# Nanobody variants against a Microviridae DNA binding protein

The target is a DNA binding protein from unclassified Microviridae.

Target sequence: MLFTVFSIYDSAIQTWMPPLYGRNKGEMLRNFADAVSDPGSKLAKHPGDFALFELGTWDDDKNIFDLHKAPIRLCMAIDFVKTPPAAGARGLGTGPQERSEATGASSGTK

Starting nanobody, numbered sequentially along the chain: QVQLVETGGGLVQPGGSLRLSCTASGFFIIFYDATWYRQAPGKQRELVAVIMADNGSTNYTDSVRGRFTISRDNTKNMVYLQMNSLKPEDTAVYYCNVGTSSSWGQGTQVTVSS

This is the structural model for those sequences.
């Protein structure tokens, strides 16, 4: 069985979280978005600091990892913040494409 | 949806110890405030212990303070409840939960009796 290998990068401390395996990338993306919306979550409190990455796959029958040459950014936590700021300019919040300013070309849009 | 499974319950004598585990699948549990609750038959579910995601600070209901310890293991994506000096009044089904979720697992039964 093939699992996708995920991690979250915390840019505030420049650290990768221990990896997590999942069979469904769409479910991981949904759970990431749900966590950003949950006030009992660190992702909700610091959405500018966290990004979800796909690292590769793991085959549990063969115990073989097939890792990407570099982590692939799936999204940033800030991409899921729904509440416009009190300064409330455009109503869209920062655009999803602005989520990857540090990288310049990101799939931060789901 | 994050799926939570509680394990580690059982039958133990008064004064004994158990360690409960909460295993998460589908997401990183370390980003959530994590809480243990318990429910005895015919009673409301009550808070037991909490660990905060931001700073790792903990708090406990008075009846377990000094006897129970909540902790987490980021590498295993798990939350624990170490229960020491167990008393018959600790008998309950124990549940873990994260954040502000209203979804509950099956829980794990803890029975303290001689």

All structures and changes in binding described here are computed predictions, not measurements.

## CDR2 and the middle of CDR1

The binder bearing Asp54Ser is predicted to stick to the target far less well than the starting design. In CDR2, Asp54 forms a salt bridge with target Lys45, whereas the neutral serine only grazes target Lys42. Framework Asn77 also leaves target Leu20, and it is unclear which loss matters more.

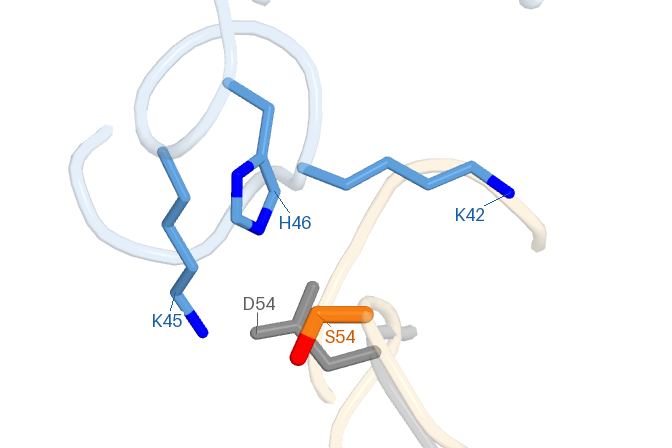
Asp54Ser near target Lys42, Lys45 and His46, with the old side chain in gray, the new one in orange and target residues in blue. Only one of the repeated predictions is pictured each time, with dashes for its possible hydrogen bonds; the text goes by what most predictions agree on, which may be fewer bonds.

Compared with the starting design, the Ile30Val variant is predicted to bind more weakly. Ile30 in CDR1 packs against target Met17, but valine, one carbon smaller, keeps no steady contact and probably lacks the reach. Binder Phe28 also trades target Ser7 and Ile8 for Met28.

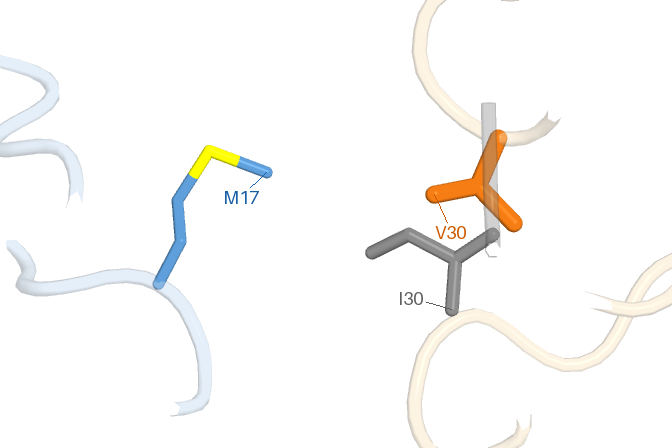
Ile30Val beside target Met17.

With Ile30Met, the target is expected to find the binder a tighter partner. Both side chains pack against target Met17, so the contacts alone do not explain the gain, although the longer, flexible methionine may fit that surface better. This variant becomes the working design.

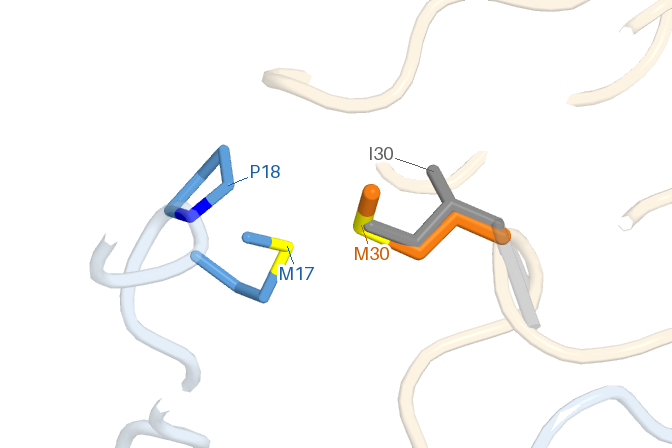
Ile30Met with target Met17 and Pro18.

The binder bearing Asp54Thr is predicted to hold the target about as well as the working design. Threonine gives up the salt bridge and only brushes target Lys42 and Lys45. The bridge thus appears dispensable, at least with Met30 present, and the contacts leave serine's much poorer result unexplained. Asp54 is retained.

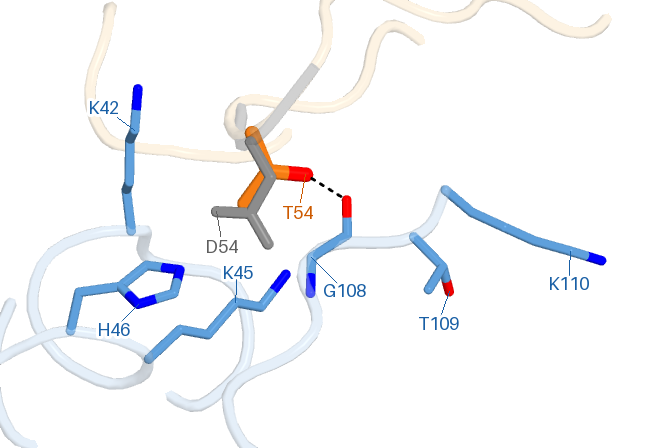
Asp54Thr near target Lys42, Lys45 and His46.

## CDR1 and the target's helical face

Against the working design, the Asp33Met variant is modelled as binding far more weakly. In the starting complex, Asp33 packs on target Gly40, shares a backbone hydrogen bond with it and pairs with target Lys45. Methionine yields no reliable binding pose, so any cause is tentative, but a longer side chain may sit poorly so close to the target's loop.

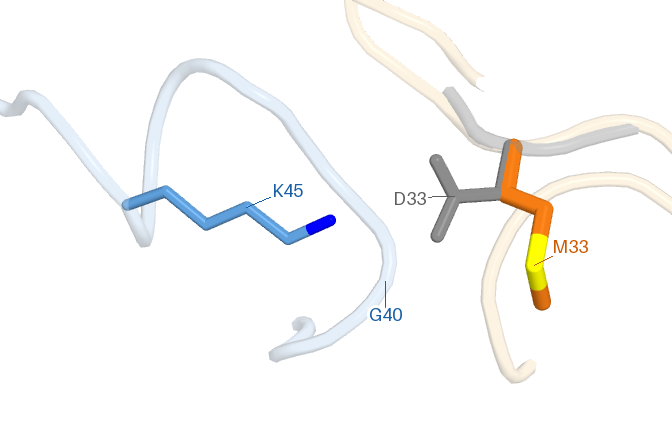
Asp33Met, laid onto the earlier design's pose, with target Gly40 and Lys45.

Introducing Phe27Gln gives the target a looser predicted partner. Binder Phe27 lies against a largely hydrophobic patch formed by target Ile8, Met28, Asn31, Phe32, Ala35 and Leu43. Glutamine instead contacts target Leu20 and hydrogen bonds to the backbone of Tyr21, and the binder shifts. The polar amide seems a poor substitute for a ring on this patch.

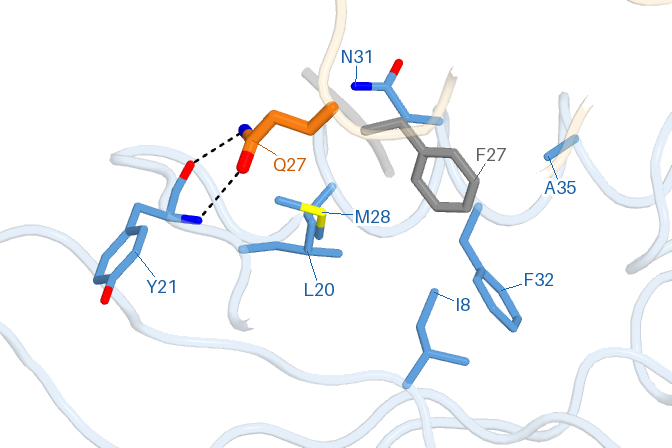
Phe27Gln among target Ile8, Leu20, Tyr21, Met28, Asn31, Phe32 and Ala35.

The binder carrying Gly26Asn is predicted to grip the target better than the working design. Asparagine preserves glycine's backbone hydrogen bond to target Asn31, and it also packs against and hydrogen bonds to Glu27 on the same helix. These additions may outweigh binder Phe27's loss of contact with target Ile8 and Leu43. The mutation joins Met30 in the working design.

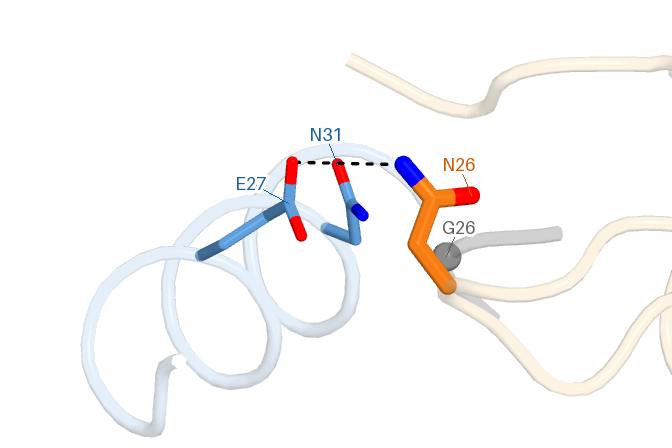
Gly26Asn beside target Glu27 and Asn31.

## Around target Asp38

Relative to the working design, the Tyr32Arg variant has much weaker predicted binding. Tyr32 in CDR1 rests on target Ala35, Asp38 and Ser41, where a helix gives way to a loop. Although arginine could in principle pair with Asp38, the variant has no dependable pose, which suggests that the fit of the ring matters more than opposite charge.

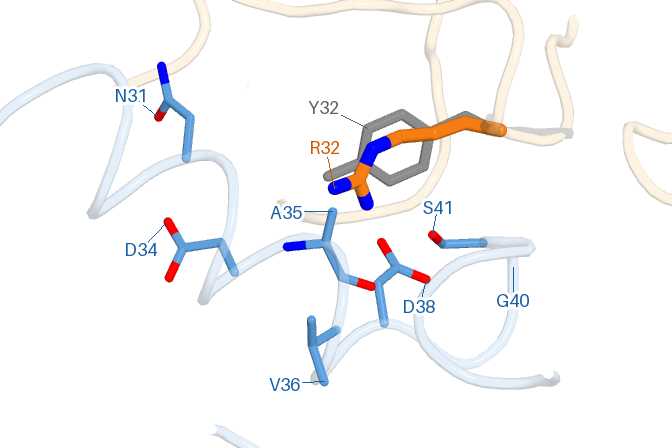
Tyr32Arg, laid onto the earlier design's pose, near target Asp34, Ala35, Asp38 and Ser41.

If Ser101Phe is built into CDR3, the target is expected to find the binder a far looser partner. Serine and phenylalanine both make only glancing contact with target Asp38. The large ring gains no packing, but the contacts do not account for the size of the loss.

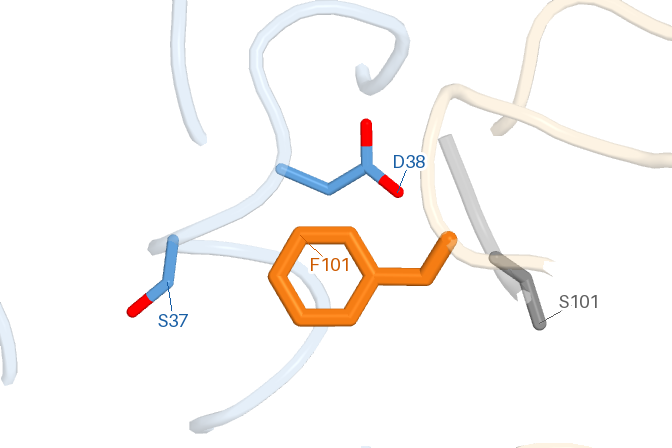
Ser101Phe near target Ser37 and Asp38.

## The aromatic side chains of CDR1

The binder bearing Phe28Tyr is predicted to stick about as well as the working design. Binder Phe28 packs against target Phe6, Ser7, Ile8, Leu20 and Met28. Tyrosine keeps Ile8 and Leu20, adds Met17 and Pro18, and hydrogen bonds to the backbones of Phe6 and Pro18. The new interactions appear to balance the lost packing, and the mutation is not carried forward.

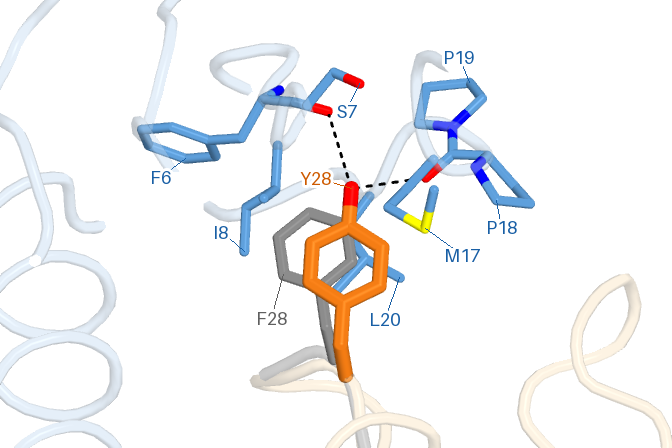
Phe28Tyr among target Phe6, Ser7, Ile8, Met17, Pro18 and Leu20.

Set against the working design, the Tyr32Trp variant is computed to bind far more weakly. Tryptophan retains tyrosine's contacts and adds target Asp34, but binder Phe27 comes away from target Met28, Phe32 and Ala35. The larger ring probably disturbs that more valuable hydrophobic packing.

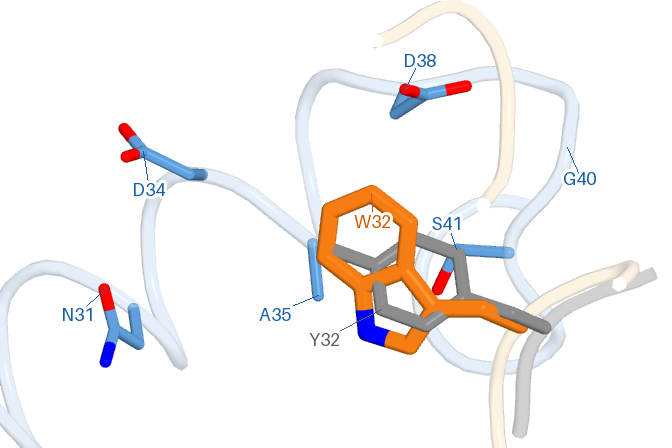
Tyr32Trp near target Asn31, Asp34, Ala35, Asp38 and Ser41.

With Phe28Leu, the target is predicted to have a looser partner. Leucine keeps target Leu20 and picks up Met17 and Pro18, but loses Phe6, Ser7, Ile8 and Met28 as the binder shifts. A smaller aliphatic side chain apparently cannot span the surface that the ring covers.

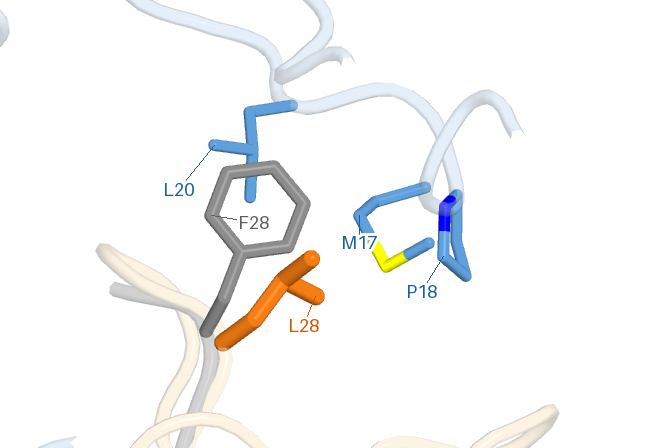
Phe28Leu with target Met17, Pro18 and Leu20, the old binder laid onto the new pose.

The binder carrying Phe28Trp is predicted to hold the target better than the working design. Tryptophan keeps all of phenylalanine's partners, extends to target Met17 and Leu52, and hydrogen bonds to the backbone of Pro18. This combination of broad packing and a polar anchor likely outweighs the packing lost between binder Asn26 and target Glu27, and between binder Asn77 and target Leu20. Trp28 enters the working design alongside Asn26 and Met30.

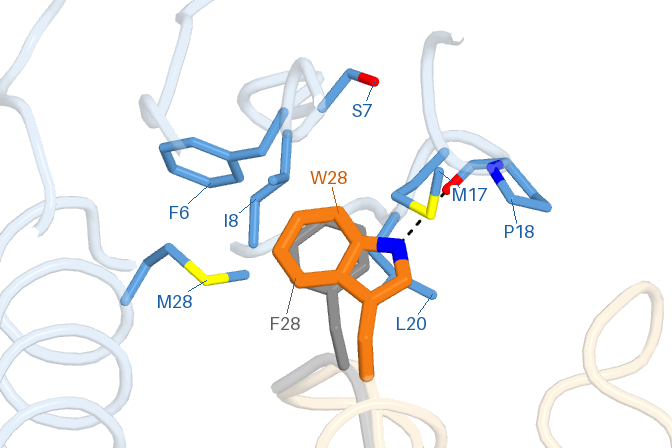
Phe28Trp among target Phe6, Ser7, Ile8, Met17, Pro18, Leu20 and Met28.

## The target's Gly40 loop and strand surface

Compared with the working design, the Asp33Lys variant has weaker predicted binding. Lysine keeps the backbone hydrogen bond to target Gly40 but loses the packing against it. Asp33 no longer pairs with target Lys45 in the working design, so a broken salt bridge is not the explanation. As with methionine, length may be the problem, perhaps compounded by positive charge near Lys45.

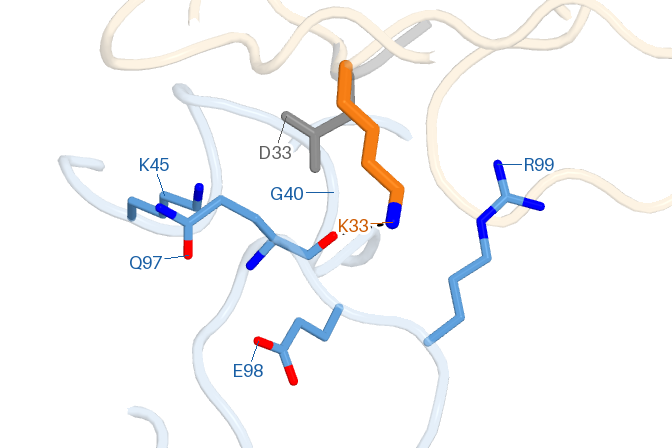
Asp33Lys near target Gly40 and Lys45.

Introducing Trp28Asn is expected to leave the target with a far looser partner. Asparagine preserves the hydrogen bond to the backbone of target Pro18 but packs only against Leu20. That bond alone therefore seems insufficient, and most of tryptophan's value probably lies in its broad ring.

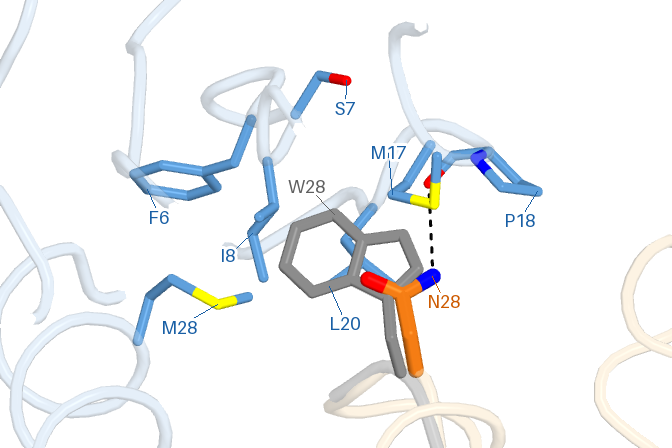
Trp28Asn among target Phe6, Ser7, Ile8, Met17, Pro18, Leu20 and Met28.

## CDR3 and target Asp38

The binder bearing Gly99Gln is predicted to stick less well than the working design. Gly99 lightly touches target Asp38 and Gly40, while glutamine grazes only Asp38. Neighbouring binder Thr100 loses its packing on target Asp38 and Pro39, suggesting that a side chain at position 99 disturbs how CDR3 settles.

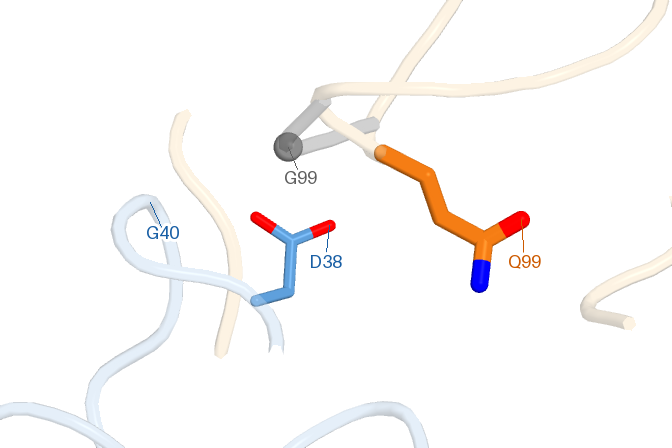
Gly99Gln near target Asp38 and Gly40.

Against the working design, the Gly99Arg variant is modelled as binding far more weakly. Arginine, like glycine, only skims target Asp38 and Gly40, and it forms no salt bridge. Binder Asp33 loses its hydrogen bond and packing with target Gly40, and binder Phe27 leaves target Met28. The added bulk may disrupt the seating of CDR1.

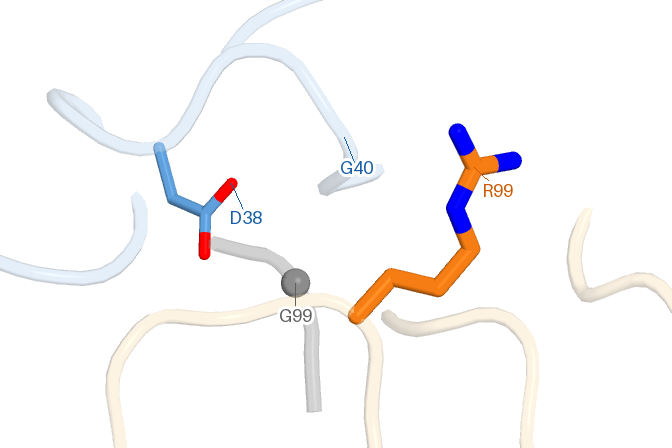
Gly99Arg near target Asp38 and Gly40.

## The final design and the target's preferences

The best design combines Gly26Asn, Phe28Trp and Ile30Met. Its interface is modelled with confidence, and it is predicted to bind far better than the starting design.

Final sequence: QVQLVETGGGLVQPGGSLRLSCTASNFWIMFYDATWYRQAPGKQRELVAVIMADNGSTNYTDSVRGRFTISRDNTKNMVYLQMNSLKPEDTAVYYCNVGTSSSWGQGTQVTVSS

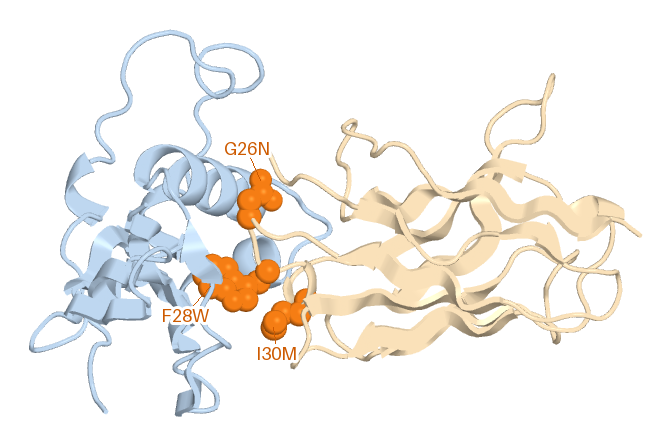
The final complex, with the target in pale blue, the binder in pale orange and the side chains that differ from the start as orange spheres.

The predictions favor an interface carried mainly by hydrophobic side chains in CDR1. Binder position 28 is best served by a large aromatic, especially tryptophan, covering the target's strands and hydrogen bonding to the backbone of Pro18. Position 27 favors phenylalanine against the helix bearing target Met28, Phe32 and Ala35, and position 30 favors methionine against target Met17. Binder Phe31, which is never varied, packs on target Ile8, Met17, Leu43 and Phe50.

Around this core, the predictions favor asparagine at binder position 26, although only its backbone hydrogen bond to target Asn31 persists in the final model. They also favor Tyr32, the short Asp33 and an unchanged CDR3, with Gly99 and Ser101 flanking Thr100, which hydrogen bonds to target Asp38. Position 54 accepts aspartate or threonine, but serine fares poorly.

The changes to avoid, according to the predictions, are smaller side chains at binder positions 28 and 30, a polar amide at 27, and added length or bulk at 32, 33, 99 and 101. Placing arginine near target Asp38 brings a large predicted loss at both positions tried, suggesting that shape counts for more than charge along this loop.